Designing a nanobody against a charged helix on a bacterial pyrophosphokinase

A charged protein surface is already well served by water, so a binder has to replace the hydrogen bonds it displaces and find something nonpolar to rest on. That is the problem at this site on bacterial 2-amino-4-hydroxy-6-hydroxymethyldihydropteridine pyrophosphokinase, where a helix displays carboxylates and an arginine beside a small hydrophobic patch. The binder is a nanobody of 120 residues. All structures and outcomes here are computed, and none comes from an assay.

The target sequence: MANRVIIGLGSNINPEQNIREAFEILDSRYGLLKSSGPVKTSPIGITDQPDFYNAVGLIEFSLSANELKKQLKGIEDEMGRDRNRPKYGPREIDLDILLWNGEVVDEDYYEREFLQQLVKEIRK

The starting nanobody: EVQLVESGGGVVQPGGSLRLSCAASGFTISNYYLYWYRQAAGIERELIAAIFVSGATMYVDSVKGRFTISRDNSENTMYLQMNSLRAEDTGLYYCATSNPKRRGGDIDYWGQGTLVTVSS

In silico complex, binder last:
């Protein structure tokens, strides 16, 4: 039985290219069923960095959430993310699990209206 | 020999509509990621829309809700339906493709571009 998983994508280094490439990887590995965004958002906290672009993708995945998180970290590494950078600084790509079978698993979803709007656009 | 040939550009009033076509030859589009880019004068090309092999689509915020990317595999052609056009949509529009079996990032083929001018 496949799980329906909503993935959040964020980038502020070459963000349109990196979000496109991340969607390509999600599609080739899992099948990208729906997507929304990218939308431009202002950075939170450290304001002297480039604006972020955020997007959302819907995939199916047959294994556990922990296994998917491991695979998403692998995709981030393939795309050049340096995990030793400051956690609010610029990055090529972030991939986060937002919802798992309709259940919110990332509390940032509740705090960020742009994520709620992006998810609303693909839940139809 | 691979070619992408855009057509359908022209002059249109604000609020109007155009449908761009991109006819492919030398390869089969059904197995490729398909994109539209645009380039305003003095600016780098920007991605505006994508359609993936799965059928999922991606649009940048400036065109979302107004533009629709699609493909017709039987005609080996992709399209961009542009509605509610604005002056800022003026530019050269390029179709592009990438092969999902190669590592991401690189565009395999580009069209020559078709000009869209939105003016009263």
């Amino acid at each position: 039985m496949a799980n329906r998983v909503i993935i959040g994508l964020g980038s502020n280094i070459n963000p349109e290219q990196n979000i496109r490439e991340a969607f390509e990887i999600l599609d080739s590995r899992y099948g990208l069923l729906k997507s929304s965004g990218p939308v431009k958002t202002s950075p939170i906290g450290i304001t002297d960095q480039p604006d972020f672009y955020n997007a959302v993708g819907l995939i199916e995945f047959s294994l556990s959430a922990n296994e998917l998180k491991k695979q998403l970290k692998g995709i981030e590494d393939e795309m050049g993310r340096d995990r030793n950078r400051p956690k609010y600084g610029p990055r090529e790509i972030d991939l986060d699990i937002l919802l798992w079978n309709g259940e919110v698993v990332d509390e940032d979803y509740y705090e960020r209206e742009f994520l709620q709007q992006l998810v609303k656009e693909i839940r139809k | 020999e691979v070619q992408l040939v855009e057509s359908g550009g022209g002059v249109v009033q604000p609020g109007g509509s155009l449908r761009l076509s991109c006819a492919a030859s030398g390869f089969t589009i059904s197995n490729y990621y398909l994109y539209w880019y645009r380039q305003a004068a003095g600016i780098e090309r920007e991605l505006i829309a994508a359609i993936f092999v799965s059928g999922a689509t991606m649009y940048v915020d400036s065109v979302k809700g107004r533009f629709t990317i699609s493909r017709d595999n039987s005609e080996n052609t992709m399209y961009l339906q542009m509605n509610s056009l604005r002056a800022e949509d003026t530019g050269l529009y390029y179709c592009a493709t990438s092969n999902p079996k190669r590592r991401g990032g690189d565009i395999d083929y580009w069209g020559q571009g078709t000009l869209v001018t939105v003016s009263s």

Numbering runs sequentially along each chain, with no antibody scheme applied. In the starting model, the nanobody's CDR1 loop sets Tyr33 against target Glu24 and Asp27, and Tyr35 against Arg20 and Glu24. CDR2 reaches from that helix to the neighbouring loop and strand, while CDR3 hydrogen-bonds to target Arg20, Glu21 and Glu24. Each mutant is built from the best design so far, the incumbent, and compared with it.

1. Applied to the starting design, Ser98Lys is predicted to favor binding. The serine, in CDR3, hydrogen-bonds to target Glu24, whereas the lysine lies against that glutamate and forms a salt bridge with it. The new charge also sits near target Arg20, but the attraction apparently outweighs the repulsion. Lys98 is carried forward.

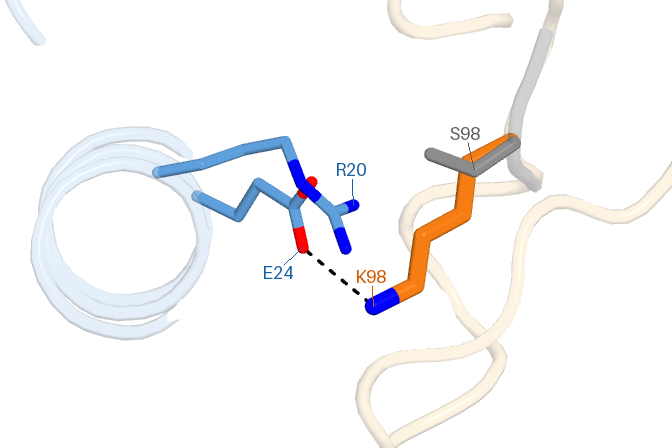
Ser98Lys beside target Arg20 and Glu24, with the old side chain in gray, the new one in orange and target residues in blue. Each close-up shows one of several predicted models, with close polar atoms joined by dashes; only those that persist from model to model count as bonds in the text.

2. Gly104Arg versus the incumbent: the predicted advantage goes to the mutant. This CDR3 glycine only grazes target Glu21 and Glu24. Arginine stretches along target Glu21, Glu78 and Met79 and hydrogen-bonds to the Glu78 backbone. A long, positive side chain plausibly suits this acidic neighbourhood, and Arg104 is kept.

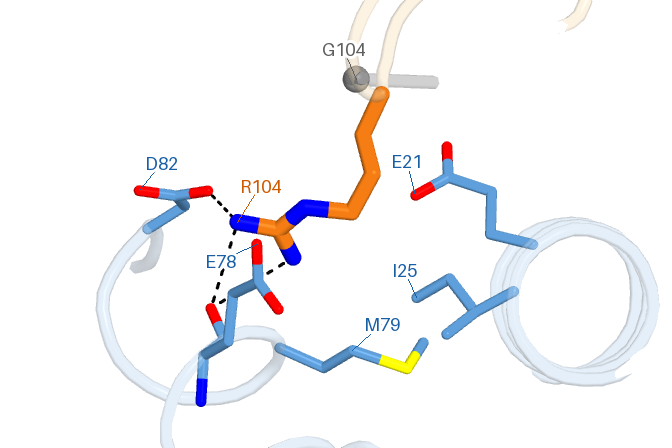
Gly104Arg with target Glu21, Glu78 and Met79.

3. The binder bearing Tyr33Asn/Tyr35His is predicted to underperform the incumbent by a wide margin. The CDR1 tyrosines cover target Arg20, Glu24 and Asp27, and both hydrogen-bond to Glu24. With the smaller replacements, the nanobody has no reliable placement. Lost ring surface is a likely cause, though this pair cannot tell us which mutation matters.

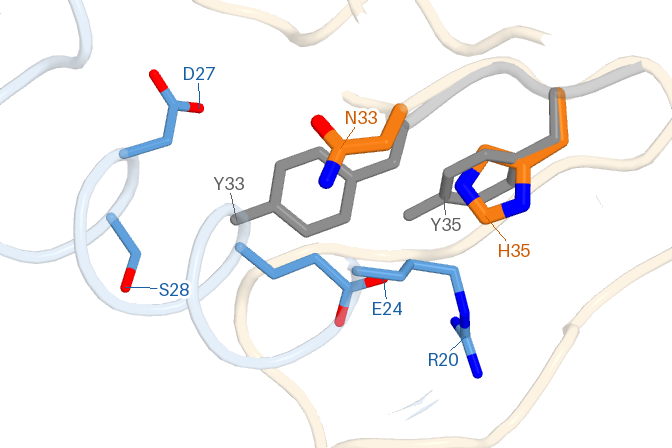
Tyr33Asn/Tyr35His laid onto the earlier pose, with target Arg20, Glu24, Asp27 and Ser28.

4. Applied to the incumbent, Arg104Asn strongly disfavors modelled binding. Arginine's contacts with target Glu21, Glu78 and Met79 disappear, and asparagine finds no lasting partner. It can form hydrogen bonds, but it is short and neutral, so reach, charge or both may be what is missing.

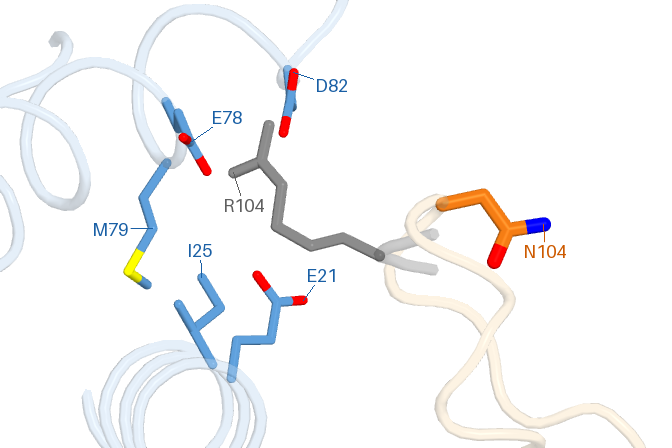
Arg104Asn with target Glu21, Glu78 and Met79.

5. Met58Asn versus the incumbent: a large predicted advantage to the incumbent. The CDR2 methionine rests on target Phe23 and Pro38, a nonpolar surface well matched to its flexible, greasy side chain. The mutant cannot be placed with confidence. An amide would probably cover less of this patch and shed water with little in return.

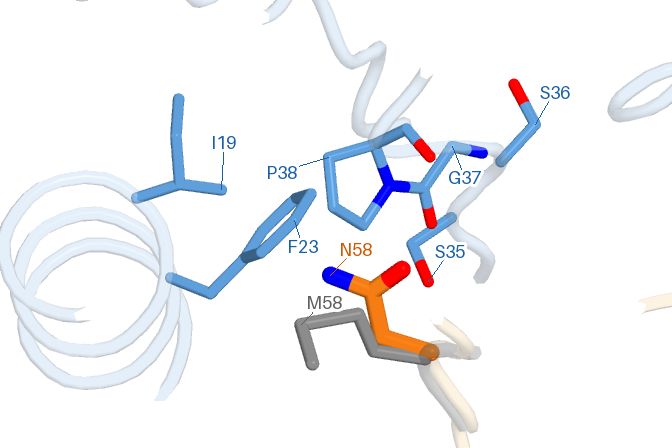
Met58Asn laid onto the earlier pose, near target Phe23, Gly37 and Pro38.

6. The binder bearing Phe52Tyr underperforms the incumbent in the prediction. Either ring at this CDR2 position sits against target Phe23, Glu24, Asp27 and Leu32, so the contacts do not explain the loss. One possibility is that the added hydroxyl is partly buried without gaining a hydrogen bond.

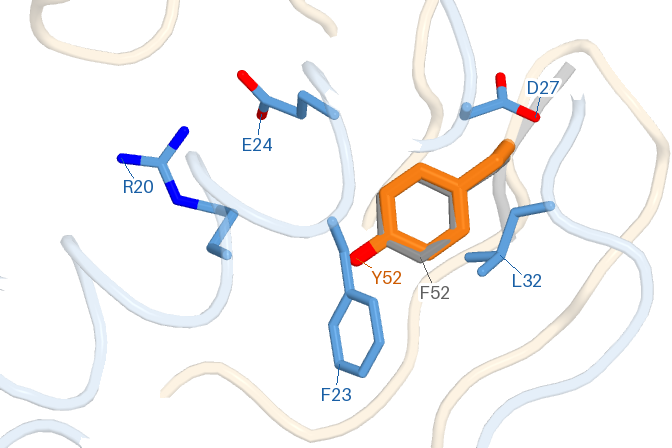
Phe52Tyr among target Phe23, Glu24, Asp27 and Leu32.

7. Applied to the incumbent, Tyr33Arg is expected to disfavor binding heavily. Tyrosine lies across target Glu24 and Asp27 and hydrogen-bonds to the Glu24 backbone. Arginine offers those carboxylates an opposite charge, yet no dependable complex emerges. This suggests that charge cannot stand in for the fit of the ring.

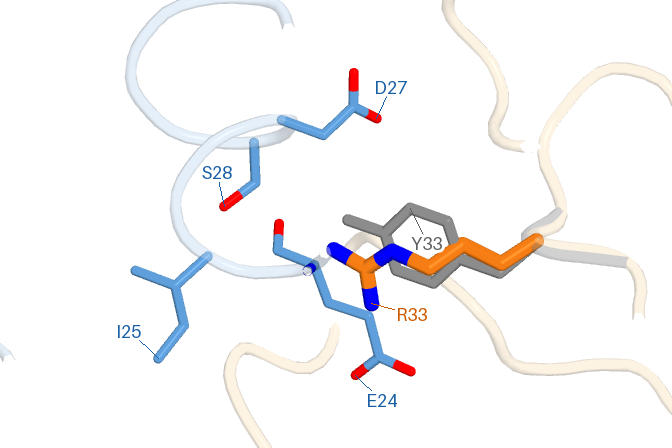
Tyr33Arg laid onto the earlier pose, beside target Glu24, Asp27 and Ser28.

8. Phe52Gln/Val53Lys versus the incumbent: the incumbent is far ahead in computed binding. In CDR2, Phe52 touches both the target helix and Leu32, while Val53 hydrogen-bonds through its backbone to target Asp27. The mutant's position is too uncertain to read contacts from. Losing the ring, adding the lysine or both could be responsible.

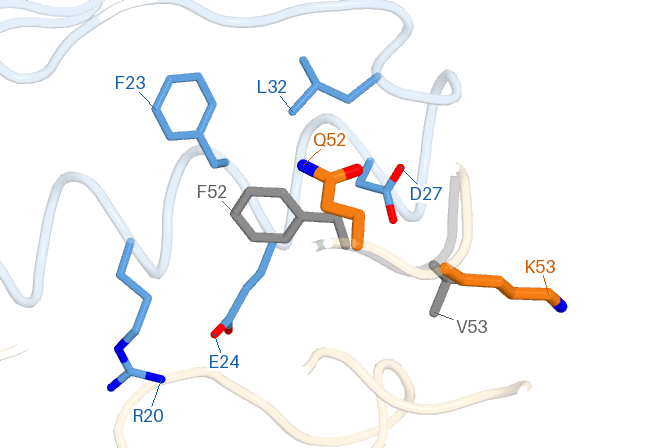
Phe52Gln/Val53Lys laid onto the earlier pose, with target Phe23, Glu24, Asp27 and Leu32.

9. The binder bearing Arg104His is predicted to fall far short of the incumbent. Histidine touches target Asp82 and hydrogen-bonds to it, but gives up arginine's contacts with Glu21, Glu78 and Met79. Shorter and mostly uncharged at neutral pH, it seems to gain much less than it loses.

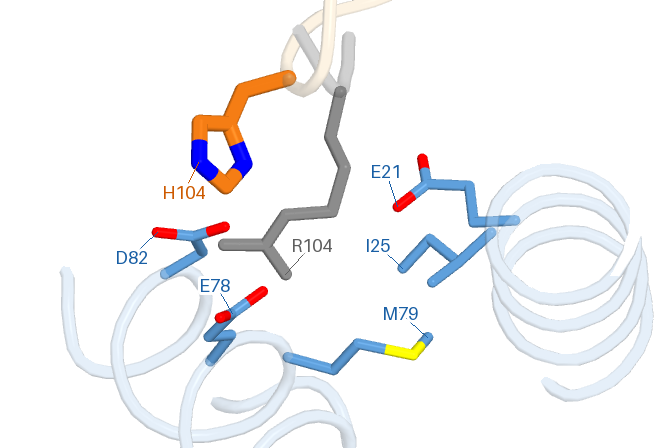
Arg104His with target Glu21, Glu78, Met79 and Asp82.

10. Applied alone to the incumbent, Tyr33Asn sharply disfavors predicted binding. The ring that covers target Glu24 and Asp27 is gone, and the model settles on no trustworthy arrangement. This mutation is therefore enough to produce a loss like that of mutant 3, which leaves the effect of Tyr35His unknown.

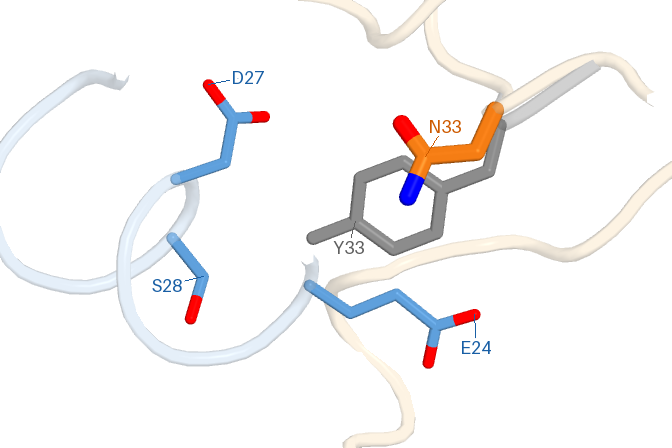
Tyr33Asn laid onto the earlier pose, next to target Glu24, Asp27 and Ser28.

11. Tyr33Trp/Asn99Asp versus the incumbent: the modelled advantage lies with the mutant. Tryptophan gives up tyrosine's hydrogen bond to the target Glu24 backbone, but still leans on Glu24, extends to Ser28 and hydrogen-bonds to Asp27. Binder position 99, in CDR3, has no persistent target contact before or after. The broad indole, with its NH donor, is the more visible explanation, but an indirect effect of Asp99 cannot be excluded. Both mutations are carried forward.

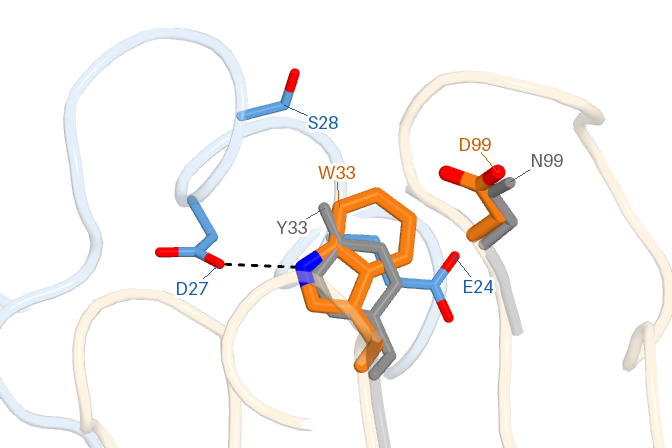
Tyr33Trp/Asn99Asp with target Glu24, Asp27 and Ser28.

12. The binder bearing Trp33Tyr/Tyr35Gln greatly underperforms the incumbent in the model. Tyr33 regains its hydrogen bond to the target Glu24 backbone but lacks tryptophan's contacts with Asp27 and Ser28. Where Tyr35 rests on target Arg20 and hydrogen-bonds to Glu24, glutamine only brushes them. Binder Met58 picks up target Glu16, Ile19 and Arg20, evidently without compensating. Since earlier incumbents carry Tyr33, suspicion falls on Gln35, though it is not tested alone.

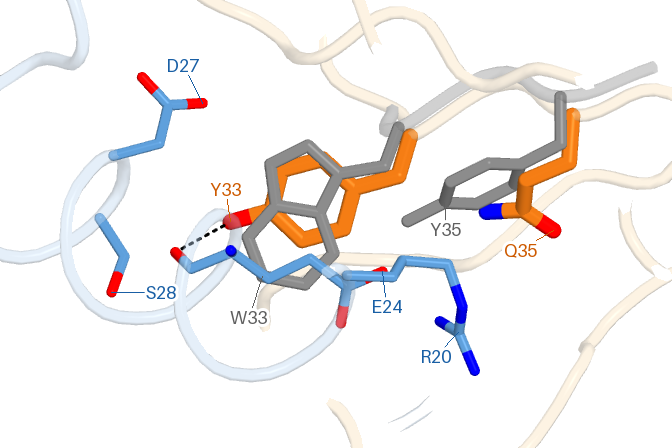
Trp33Tyr/Tyr35Gln beside target Arg20, Glu24, Asp27 and Ser28.

13. Applied to the incumbent, Arg104Tyr strongly disfavors computed binding. In this incumbent, Arg104 only skims target Glu78, so lost contacts hardly account for the drop. The tyrosine lies against target Asp94, Asp96 and Leu98, and the nanobody shifts on the target. The new contacts may come at the expense of a better overall fit.

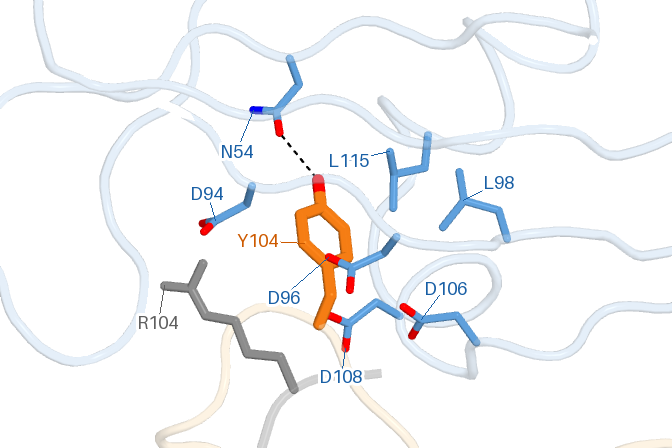
Arg104Tyr with the old binder laid onto the new pose, near target Asp94, Asp96 and Leu98.

14. Trp33Lys versus the incumbent: the prediction favors the incumbent by far. The mutation removes the indole that meets target Glu24, Asp27 and Ser28, and leaves no convincing binding geometry. As with arginine here, a flexible positive chain appears to be a poor substitute for a flat ring, even beside carboxylates.

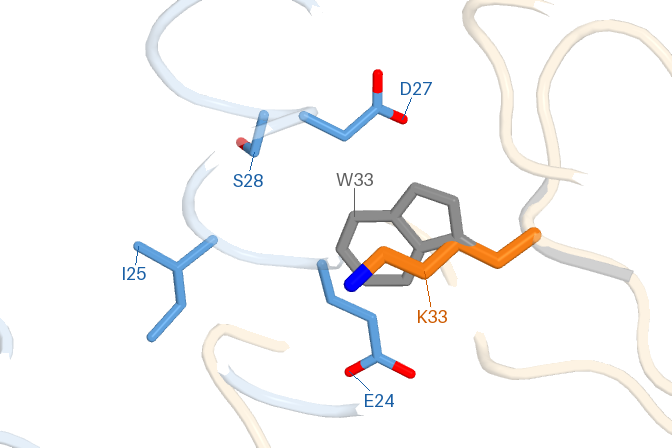
Trp33Lys laid onto the earlier pose, with target Glu24, Asp27 and Ser28.

15. The binder bearing Trp33Arg/Arg104Tyr is predicted to do far worse than the incumbent. It loses the indole on the target helix and the arginine near target Glu78, and cannot be positioned reliably. Arg33 and Tyr104 each fare poorly alone, in mutants 7 and 13, and there is no sign that they rescue each other.

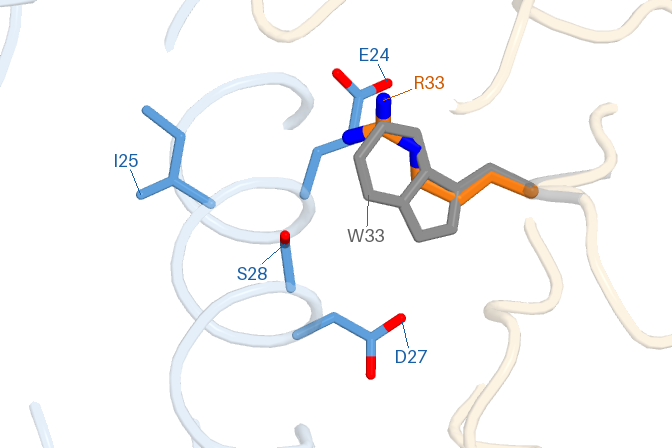
The Trp33Arg mutation laid onto the earlier pose, with target Glu24, Asp27 and Ser28.

16. Applied to the incumbent, Trp33Phe/Val53Lys heavily disfavors predicted binding. Phenylalanine lies on target Glu24 and Asp27, but cannot donate a hydrogen bond and misses Ser28. Lys53 keeps the backbone hydrogen bond to target Asp27, while its binder neighbour Ser54 loses contact with target Leu32. Either the missing donor or a disturbed CDR2 could explain the result.

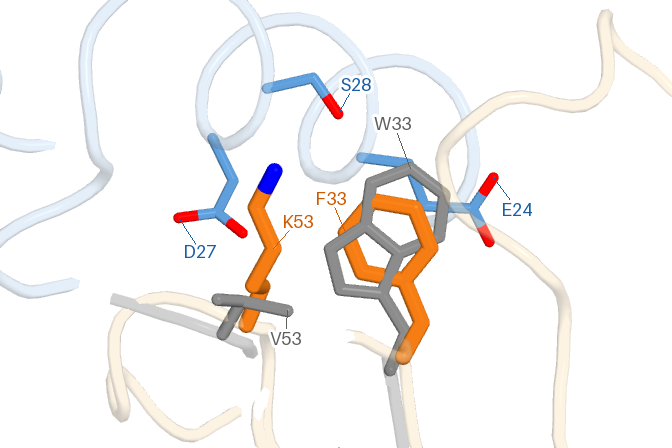
Trp33Phe/Val53Lys with target Glu24, Asp27 and Ser28.

The best design overall is mutant 11, which differs from the start by Tyr33Trp/Ser98Lys/Asn99Asp/Gly104Arg. Its predicted binding is far better than that of the starting nanobody, and its interface is modelled with confidence.

The final sequence: EVQLVESGGGVVQPGGSLRLSCAASGFTISNYWLYWYRQAAGIERELIAAIFVSGATMYVDSVKGRFTISRDNSENTMYLQMNSLRAEDTGLYYCATKDPKRRRGDIDYWGQGTLVTVSS

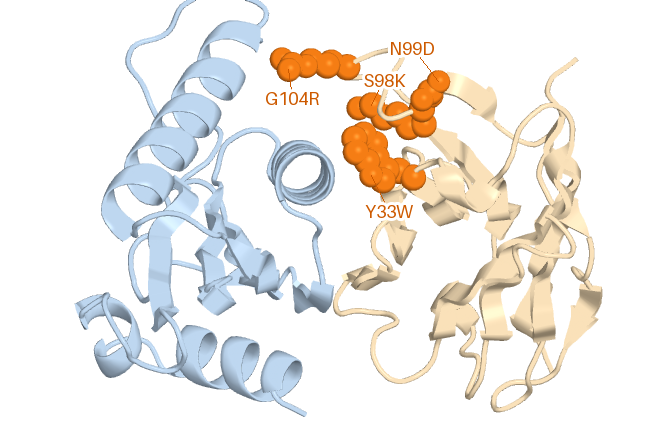
The whole final complex, with the target in pale blue, the binder in pale orange and the side chains that differ from the start as orange spheres.

The predictions favor a binder that lays aromatic rings along the target helix. At binder position 33, that means a ring with a hydrogen-bond donor: tyrosine serves, and tryptophan, introduced together with Asp99, does better. Binder Tyr35 spans target Arg20 and Glu24, while binder Phe52 and Met58 supply nonpolar cover for target Phe23, Leu32 and Pro38. Around this core, the CDR2 backbone hydrogen-bonds to target Asp27, Leu32 and Ser35, and framework Lys64 pairs with target Glu121, though no mutant isolates those contributions.

Long, positive side chains are favored in CDR3, with Lys98 forming a salt bridge to target Glu24. Arg104 beats every alternative tried, although its faint contact in the final model does not show why. The predictions argue against asparagine, lysine or arginine at binder position 33, an added hydroxyl at 52 and a short amide at 58. Replacing Tyr35 or Val53 also looks risky, but that evidence comes only from paired mutations. On this acidic surface, the models reward positive charge in CDR3 and penalize it where it displaces the ring at position 33.